A nanobody against a Fusobacteriaceae flavodoxin family protein

The surface we are looking at belongs to a flavodoxin family protein from Fusobacteriaceae. Our nanobody covers a charged helix, a neighbouring loop and strand with exposed hydrophobic side chains, and part of the last helix. Every structure and binding change here is computed, and none is measured.

Here is the target: MTDRTLVVYSSLTGNTKAVAEKIFDIIEGDKEIVSINNIKNVDTDNFQKIIIGFWVDKGTADKRTKDFIKTLSNKKIAFLGTLGADPESQHGNDVRERVSKLCSEKNTLLGGFLCRGKIDPKLVEKMGKFPFKLVHPLTPERLARIEAAKSHPNEKDFLEAQEYFKNIL

And here is the starting nanobody: QVQLVESGGGLVRPGGSLRLSCAASGSTRTPSSMGWYRQAPGKQRELVARISRDGGTNYADSVKGRFTISRDNAKNAVYLQMNSLKPEDTAVYYCNAIYLGRFVNPYWGQGTQVTVSS

Here is the predicted structure of the unmutated complex.
């Protein structure tokens, strides 16, 4: 019996969906992809491998993704996350550690990959307005991060994700 | 190359005890976490216990209160004290270590047999 693979993605602005679809394309064998919004329509007991795509919220996976992971046991899990910061920064390292811990609590962790993605333009607009401007100022560092992320995810990111997942699946 | 070497398996009667050991070699880095998994014939590999670098632990419900995981960060070693052993604990026990760098890097040992039988 060969392992069947489910790709589940949680995507706020499309970044995670785009990368998850590129990973889905290179999976060999029996596979299915679903938005986390539709996960109730899928019997996860039919799948031995689960690839979980999330967006980074408050230094970890988004809440819906974390709640979904907690329902799983004895699965082979790999993750993909998107964030506005450099994946190799300390912030990226912290996300990687926190999600790896969650994915290995009841399951077998195959690997994990983080990828930069553009920051929600609606959020950037809000940060420049009262009262968020007073509480969460757009420092030069924040503005530089937003600008650096605008071109992501891009074709290089997709190729890196595909190569990584080919090696771990 | 990280290599994990398990030891301490064997044959024991129900109610007995065993202590499993696993040491990581080939790297000076401390793993983010280490753990024990087991696989009985015809069954899926399942988590038994996991311990993080900072000492936080997680156990499968079937072993809580009977098994204790611990680690020695200086030696990059993990231990599993198994008390009150039952026939259903019979399995190959695998050591696992997760290293974090640019990517997530899990490593596995070869496994050690634990058999609980009268």
């Amino acid at each position: 019996m060969t392992d069947r693979t489910l790709v589940v993605y949680s995507s706020l602005t499309g970044n995670t969906k785009a990368v998850a679809e590129k990973i889905f394309d290179i999976i060999e064998g029996d596979k299915e992809i679903v938005s986390i919004n539709n996960i109730k329509n899928v019997d996860t007991d039919n799948f031995q491998k689960i690839i979980i795509g999330f967006w980074v919220d408050k230094g970890t996976a988004d809440k819906r993704t974390k709640d979904f992971i907690k329902t799983l046991s004895n699965k082979k899990i790999a993750f993909l996350g998107t964030l506005g910061a450099d994946p190799e920064s300390q912030h990226g390292n912290d996300v990687r550690e926190r999600v790896s811990k969650l994915c290995s609590e009841k399951n077998t962790l195959l690997g994990g990959f983080l990828c930069r993605g553009k920051i929600d333009p609606k959020l950037v607009e809000k940060m420049g307005k009262f009262p968020f401007k007073l509480v969460h100022p757009l420092t030069p560092e924040r503005l530089a991060r937003i600008e650096a992320a605008k071109s992501h995810p891009n074709e290089k990111d997709f190729l890196e994700a595909q190569e990584y997942f080919k090696n771990i699946l | 190359q990280v290599q994990l070497v398990e030891s301490g398996g064997g044959l024991v009667r129900p109610g007995g005890s065993l202590r499993l050991s696993c040491a990581a070699s080939g790297s000076t880095r401390t793993p983010s976490s280490m753990g024990w998994y087991r696989q009985a014939p015809g069954k899926q590999r399942e988590l038994v216990a996991r311990i993080s670098r900072d000492g936080g632990t997680n156990y499968a419900d079937s072993v809580k209160g009977r098994f204790t995981i611990s680690r020695d960060n200086a030696k990059n070693a993990v231990y599993l004290q198994m008390n009150s052993l039952k026939p259903e604990d019979t399995a190959v026990y695998y050591c696992n270590a997760i290293y974090l760098g640019r990517f997530v890097n899990p490593y596995w040992g070869q496994g050690t047999q634990v058999t609980v039988s009268s």

Numbering runs sequentially along each chain, with no antibody scheme. All substitutions are in the binder, and we compare each mutant with the best design so far, the reference.

Mutant 1. Per the model, binding after p.Arg50Pro/p.Asn58Leu/p.Phe103Ile moves sharply downward. In the reference, CDR2's Arg50 touches target Ser104, Asn58 hydrogen-bonds to the backbone of target Glu105, and CDR3's Phe103 lies against target Phe113 and Tyr164. The mutant has no reliable placement. Proline may distort a strand, leucine cannot make that hydrogen bond, and isoleucine has no ring, but we cannot separate these effects.

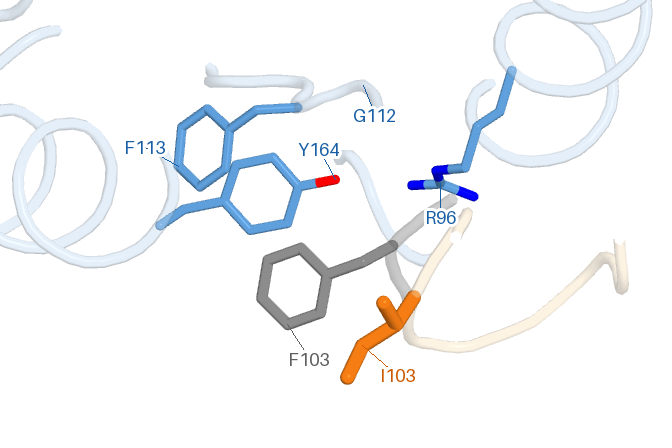
Here p.Phe103Ile is laid onto the earlier pose near target Phe113 and Tyr164, with the old side chain gray, the new orange and target residues blue. The close-ups each come from a single predicted structure, whose polar contacts are dashed; only those that persist from model to model count as bonds in the text.

Mutant 2. The p.Leu100Ala/p.Phe103Trp variant is predicted to bind much worse than the reference. In CDR3, Ala100 keeps leucine's contact with target Glu97 and adds Arg96, while Trp103 still meets target Phe113 and Tyr164. Binder Arg53 even gains a salt bridge to Glu97. The contacts do not explain the loss.

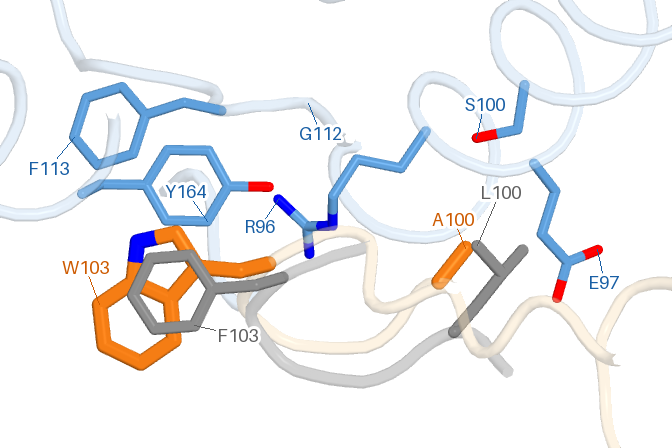
We see p.Leu100Ala/p.Phe103Trp near target Arg96, Glu97, Phe113 and Tyr164.

Mutant 3. If we apply p.Asn58Lys/p.Arg102Val, predicted binding falls steeply. CDR3's Arg102 normally forms salt bridges with target Glu88 and Glu160, and its backbone hydrogen-bonds to target Arg96. Valine cannot supply the charge, and Asn58's bond to Glu105 is also at risk. The model finds no convincing complex.

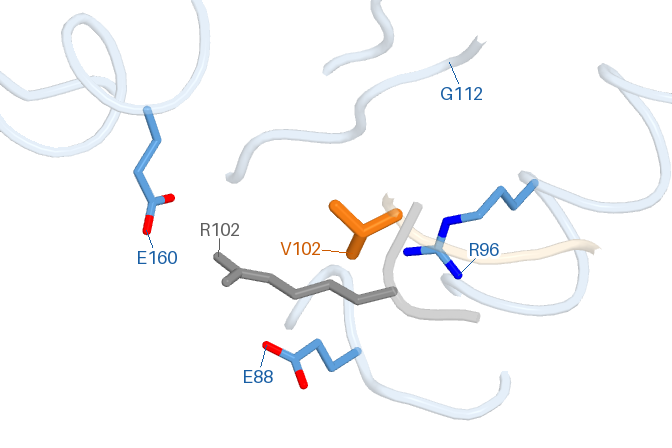
The p.Arg102Val substitution is laid onto the earlier pose by target Glu88, Arg96 and Glu160.

Mutant 4. Modelled binding after p.Asn58Tyr/p.Leu100Ser/p.Gly101Pro drops a long way. The reference touches target Glu105 through Asn58, Glu97 through Leu100, and Arg96 through a backbone hydrogen bond from Gly101. The mutant's position is uncertain. Proline could force CDR3 out of shape, though either companion might be responsible.

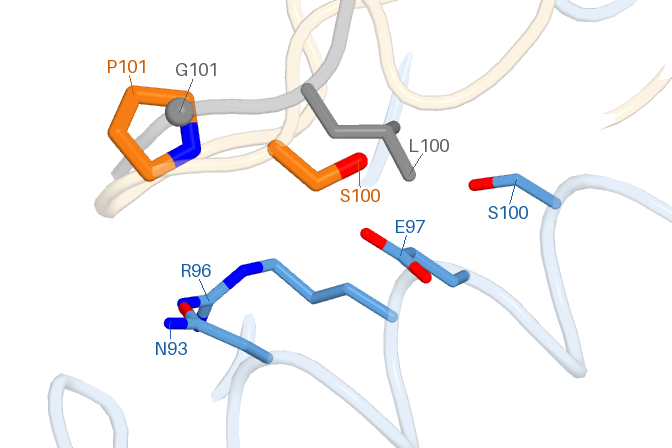
This is p.Leu100Ser/p.Gly101Pro beside target Asn93, Arg96, Glu97 and Ser100.

Mutant 5. The p.Phe103Tyr variant is judged better in predicted binding, and becomes our reference. Tyrosine keeps the ring against target Phe113 and Tyr164, so the partners are unchanged. It adds a hydroxyl near target Glu160, which plausibly suits an aromatic patch with an acidic edge.

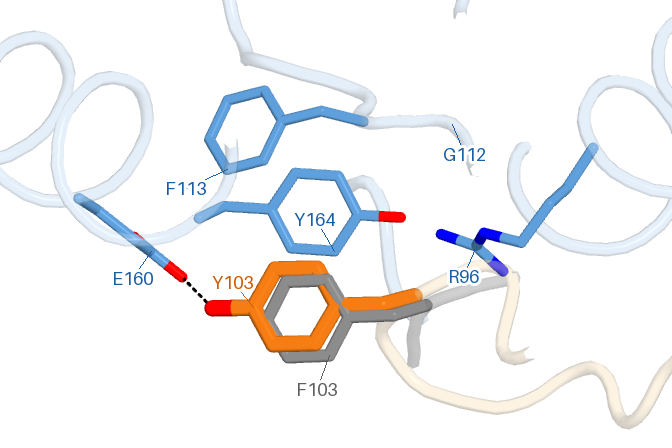
Here is p.Phe103Tyr with target Phe113, Glu160 and Tyr164.

Mutant 6. With p.Asn58Met/p.Arg102Ser, binding is expected to go far down. Arg102 in this reference pairs with target Glu88 and Glu160 and also hydrogen-bonds to the backbone of target Leu114. Serine lacks both the reach and the charge, while methionine replaces Asn58's bonding amide. No dependable pose emerges.

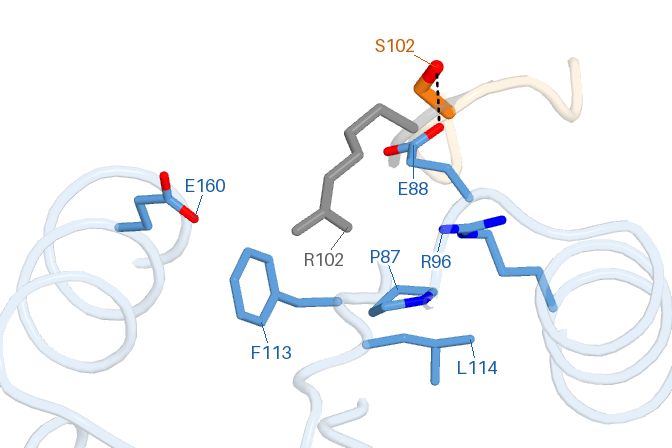
The view shows p.Arg102Ser near target Glu88, Leu114 and Glu160.

Mutant 7. Per the model, p.Arg29Ile/p.Ser52Asn moves binding upward, so we carry both forward. Position 29 in CDR1 has no lasting target contact before or after. In CDR2, Ser52 has none either, but the longer Asn52 reaches target Lys101. That is an attractive explanation, although neither substitution is tested alone.

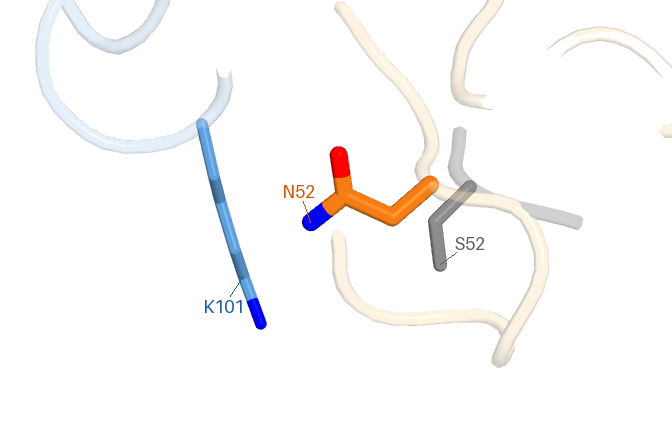
We see p.Ser52Asn next to target Lys101.

Mutant 8. The p.Pro106Val variant comes out about equivalent in predicted binding. This CDR3 position trades target Leu110 for Leu109, while binder Val104 loses its own contact with Leu109. It looks like an even exchange of hydrophobic contacts, and the reference stays.

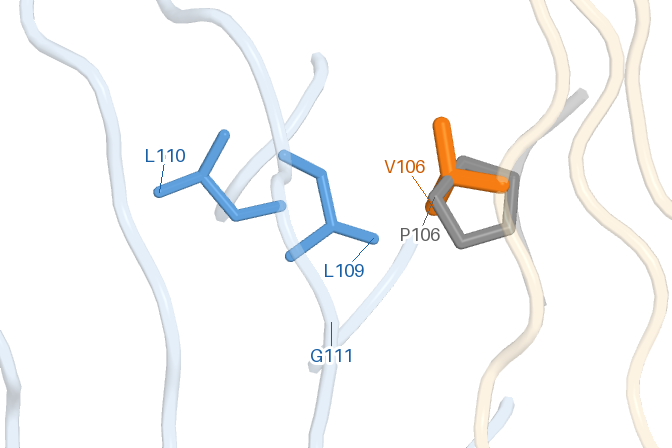
This is p.Pro106Val beside target Leu109, Leu110 and Gly111.

Mutant 9. Apply p.Ser32Leu/p.Gly56Thr/p.Pro106Val, and predicted binding goes up, giving us a new reference. In CDR1, Ser32 only grazes target Glu97, whereas Leu32 rests against both Glu97 and Lys101, presumably along their carbon stems. Position 56 in CDR2 stays clear of the target. Val106 merely brushes target Leu109, Leu110 and Gly111, and Val104 again loses Leu109. Since Val106 alone is neutral, Leu32 is the likeliest contributor, but this mutant does not isolate it.

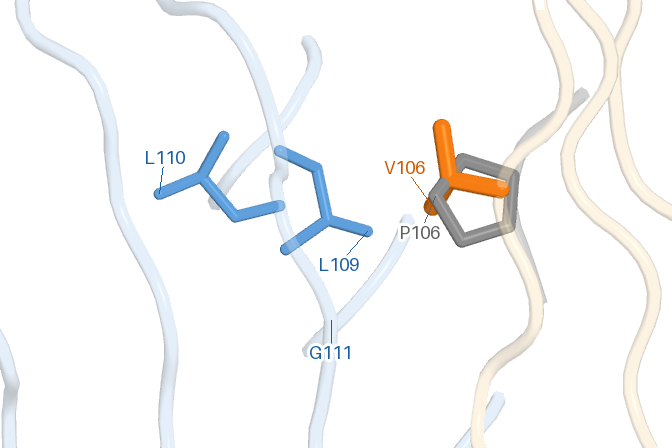
The p.Pro106Val substitution appears with target Leu109, Leu110 and Gly111.

Mutant 10. Computed binding after p.Arg50Thr/p.Arg102Lys stays roughly level, and we keep the reference. Thr50 retains only a faint contact with target Ser104. Lys102 keeps the Glu160 salt bridge and the backbone bond to Arg96, and still touches Glu88, but loses that salt bridge and the Leu114 bond. Framework Tyr37 also loses its bond to the backbone of target Asn107. A long, positive side chain at 102 may therefore matter more than arginine's full network.

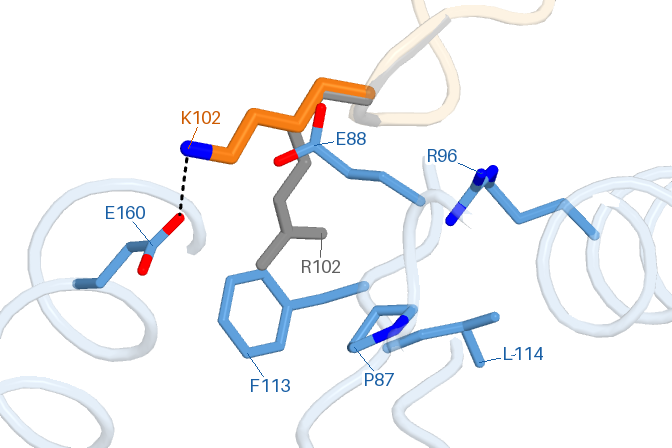
Here is p.Arg102Lys among target Glu88, Arg96, Leu114 and Glu160.

Mutant 11. The p.Arg50Tyr/p.Ile98Met/p.Val104Phe variant is predicted to bind far worse. Arg50 ordinarily meets target Ser104, and CDR3's Ile98 meets Leu109. Val104 nestles among target Phe79, Arg96, Gly111 and Gly112, with backbone hydrogen bonds to Gly112 and Tyr164. Phenylalanine may be too large there, but the mutant cannot be placed with confidence, so that remains an inference.

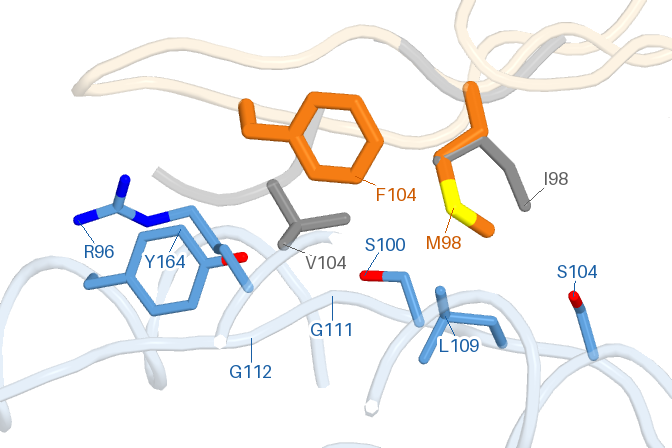
We see p.Ile98Met/p.Val104Phe laid onto the earlier pose near target Arg96, Leu109, Gly112 and Tyr164.

Mutant 12. If we introduce p.Gly101Asp, predicted binding stays essentially flat, and the reference stands. The bond to target Arg96 survives, probably because it uses the backbone. Binder Val104 regains Leu109 but loses its Gly112 bond, and binder Arg102 no longer sits close to the like charge of Arg96. These shifts may offset one another.

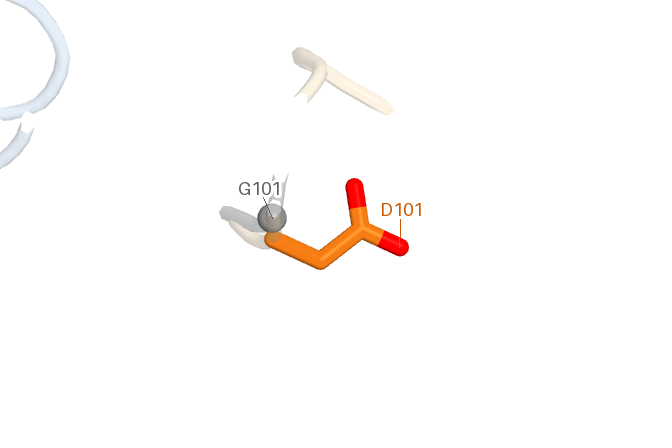
This is p.Gly101Asp, with no target residue close enough to draw.

Mutant 13. Per the model, binding after p.Leu32Met moves steeply downward. Leucine touches target Glu97 and Lys101, while methionine holds no stable contact at all. Binder Asn58 recovers its hydrogen bond to Glu105, and Arg102 is relieved of the nearby Arg96 charge, yet neither compensates. This single substitution suggests that leucine's branched shape matters, beyond simply being hydrophobic.

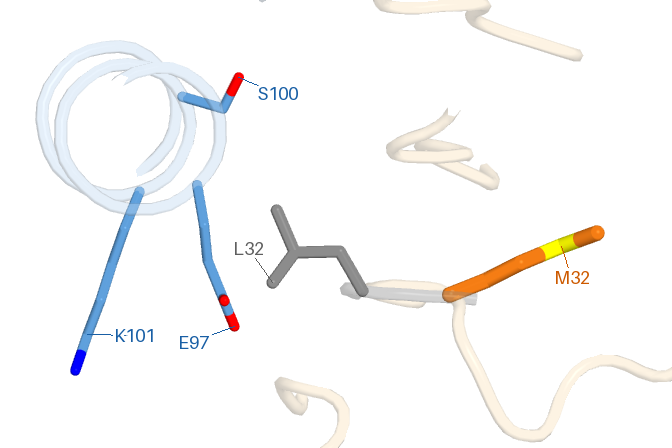
The p.Leu32Met substitution is shown beside target Glu97, Ser100 and Lys101.

Mutant 14. The p.Asn58His/p.Arg102Glu variant is judged much worse in predicted binding. Histidine replaces the asparagine resting on target Glu105, and glutamate puts a negative charge where Arg102 pairs with Glu88 and Glu160. Repulsion is a reasonable guess, but we have no trustworthy pose, and position 58 changes too.

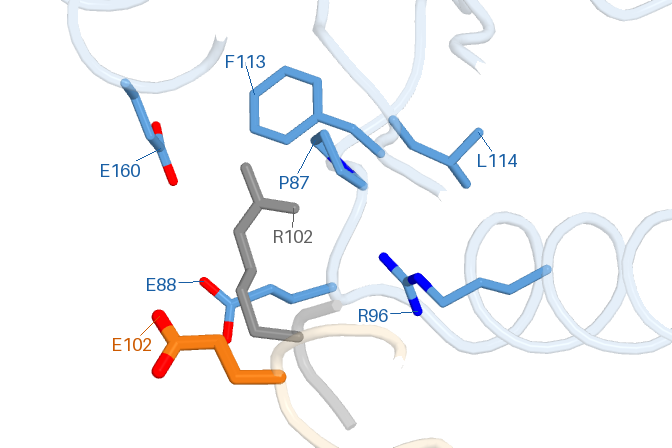
Here p.Arg102Glu is laid onto the earlier pose near target Glu88, Arg96 and Glu160.

Mutant 15. With p.Ile98Ser/p.Leu100Gln, we expect a large fall in binding. Two hydrophobic CDR3 residues, which touch target Leu109 and Glu97 respectively, become polar. The model cannot settle on a complex, perhaps because those nonpolar contacts help seat the loop.

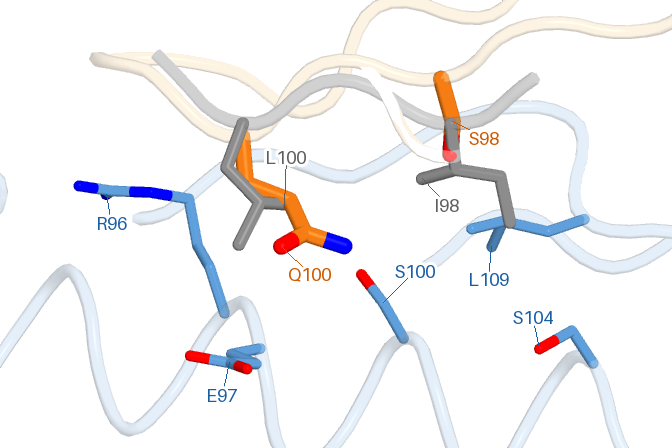
We see p.Ile98Ser/p.Leu100Gln near target Glu97, Ser100 and Leu109.

Mutant 16. Modelled binding after p.Arg50Glu/p.Asn58Leu/p.Val106Tyr moves far downward. The reference residues touch target Ser104, touch Glu105, and skim Leu109 through Gly111, respectively. Glu50 could bring an unwelcome charge near Glu105, and Tyr106 adds bulk. Without a credible pose, we cannot assign the loss.

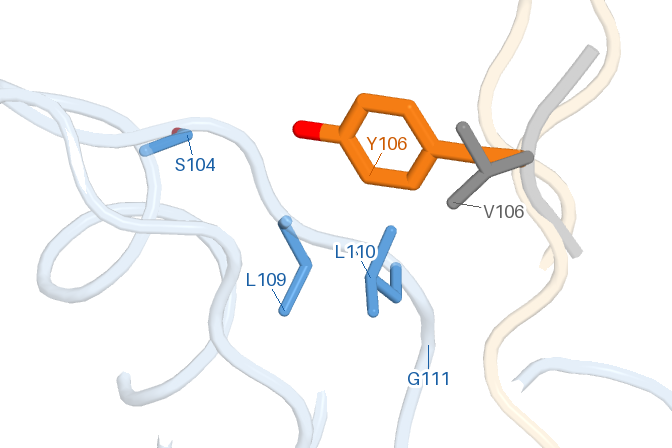
This is p.Val106Tyr by target Ser104, Leu109, Leu110 and Gly111.

Mutant 17. The p.Arg50Ser/p.Ile98Phe/p.Val104Met variant is predicted to bind much worse, with no reliable placement. Serine shortens the residue facing target Ser104, while larger side chains replace Ile98 against Leu109 and Val104 by Phe79 and Gly112. Since threonine is tolerated at 50 in mutant 10, crowding in CDR3 seems the likelier cause.

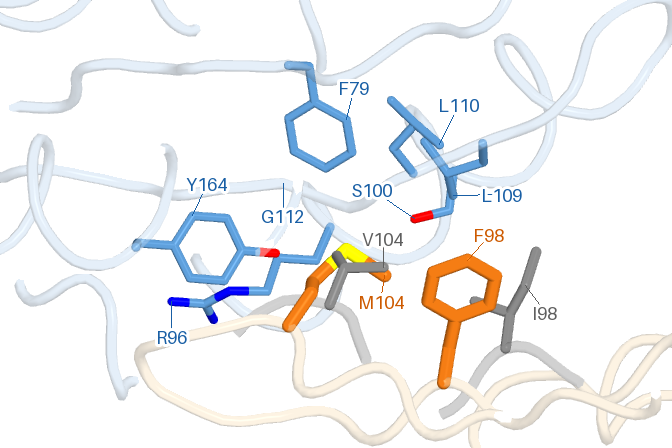
Here is p.Ile98Phe/p.Val104Met among target Phe79, Leu109, Gly112 and Tyr164.

Our best design, then, is mutant 9, which carries p.Arg29Ile/p.Ser32Leu/p.Ser52Asn/p.Gly56Thr/p.Phe103Tyr/p.Pro106Val. It is predicted to bind far better than the start, with a confidently modelled interface.

Its sequence is: QVQLVESGGGLVRPGGSLRLSCAASGSTITPLSMGWYRQAPGKQRELVARINRDGTTNYADSVKGRFTISRDNAKNAVYLQMNSLKPEDTAVYYCNAIYLGRYVNVYWGQGTQVTVSS

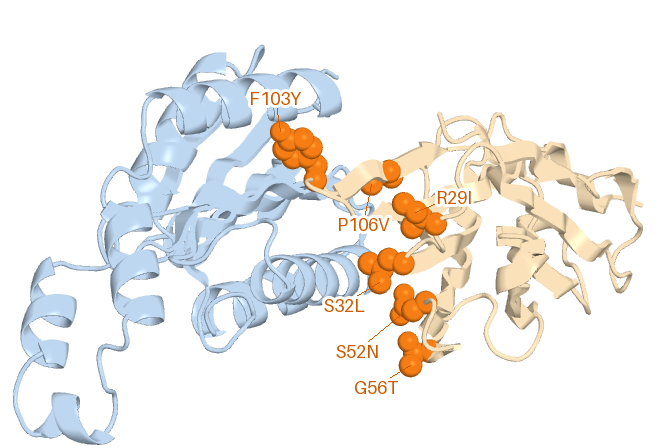
The whole final complex shows the target in pale blue, the binder in pale orange, and side chains that differ from the start as orange spheres.

So what does this target want? In CDR3, the predictions favor a long, positive side chain at 102 for target Glu88 and Glu160. They favor tyrosine at 103, against target Phe113 and Tyr164, where it also hydrogen-bonds to Glu160 in the final model. They support keeping compact Val104, with its backbone bonds, and hydrophobic Ile98 and Leu100, although these three are only ever changed alongside other residues.

Along the charged helix, the predictions favor Leu32 over target Glu97 and Lys101. Binder Asn52 also touches Lys101, and Arg53 and Asp54 form salt bridges with Glu97 and Lys101 respectively. Framework Tyr37, Leu47 and Trp108 cover the target loop from Lys106 to Thr108.

There is some latitude for threonine at 50, aspartate at 101, and proline or valine at 106. The predictions argue against methionine at 32 and, less directly, against removing the positive charge at 102, enlarging 104 or placing proline at 101. Keeping Asn58 is prudent too: every mutant that replaces it fares far worse in the model, though none changes it alone.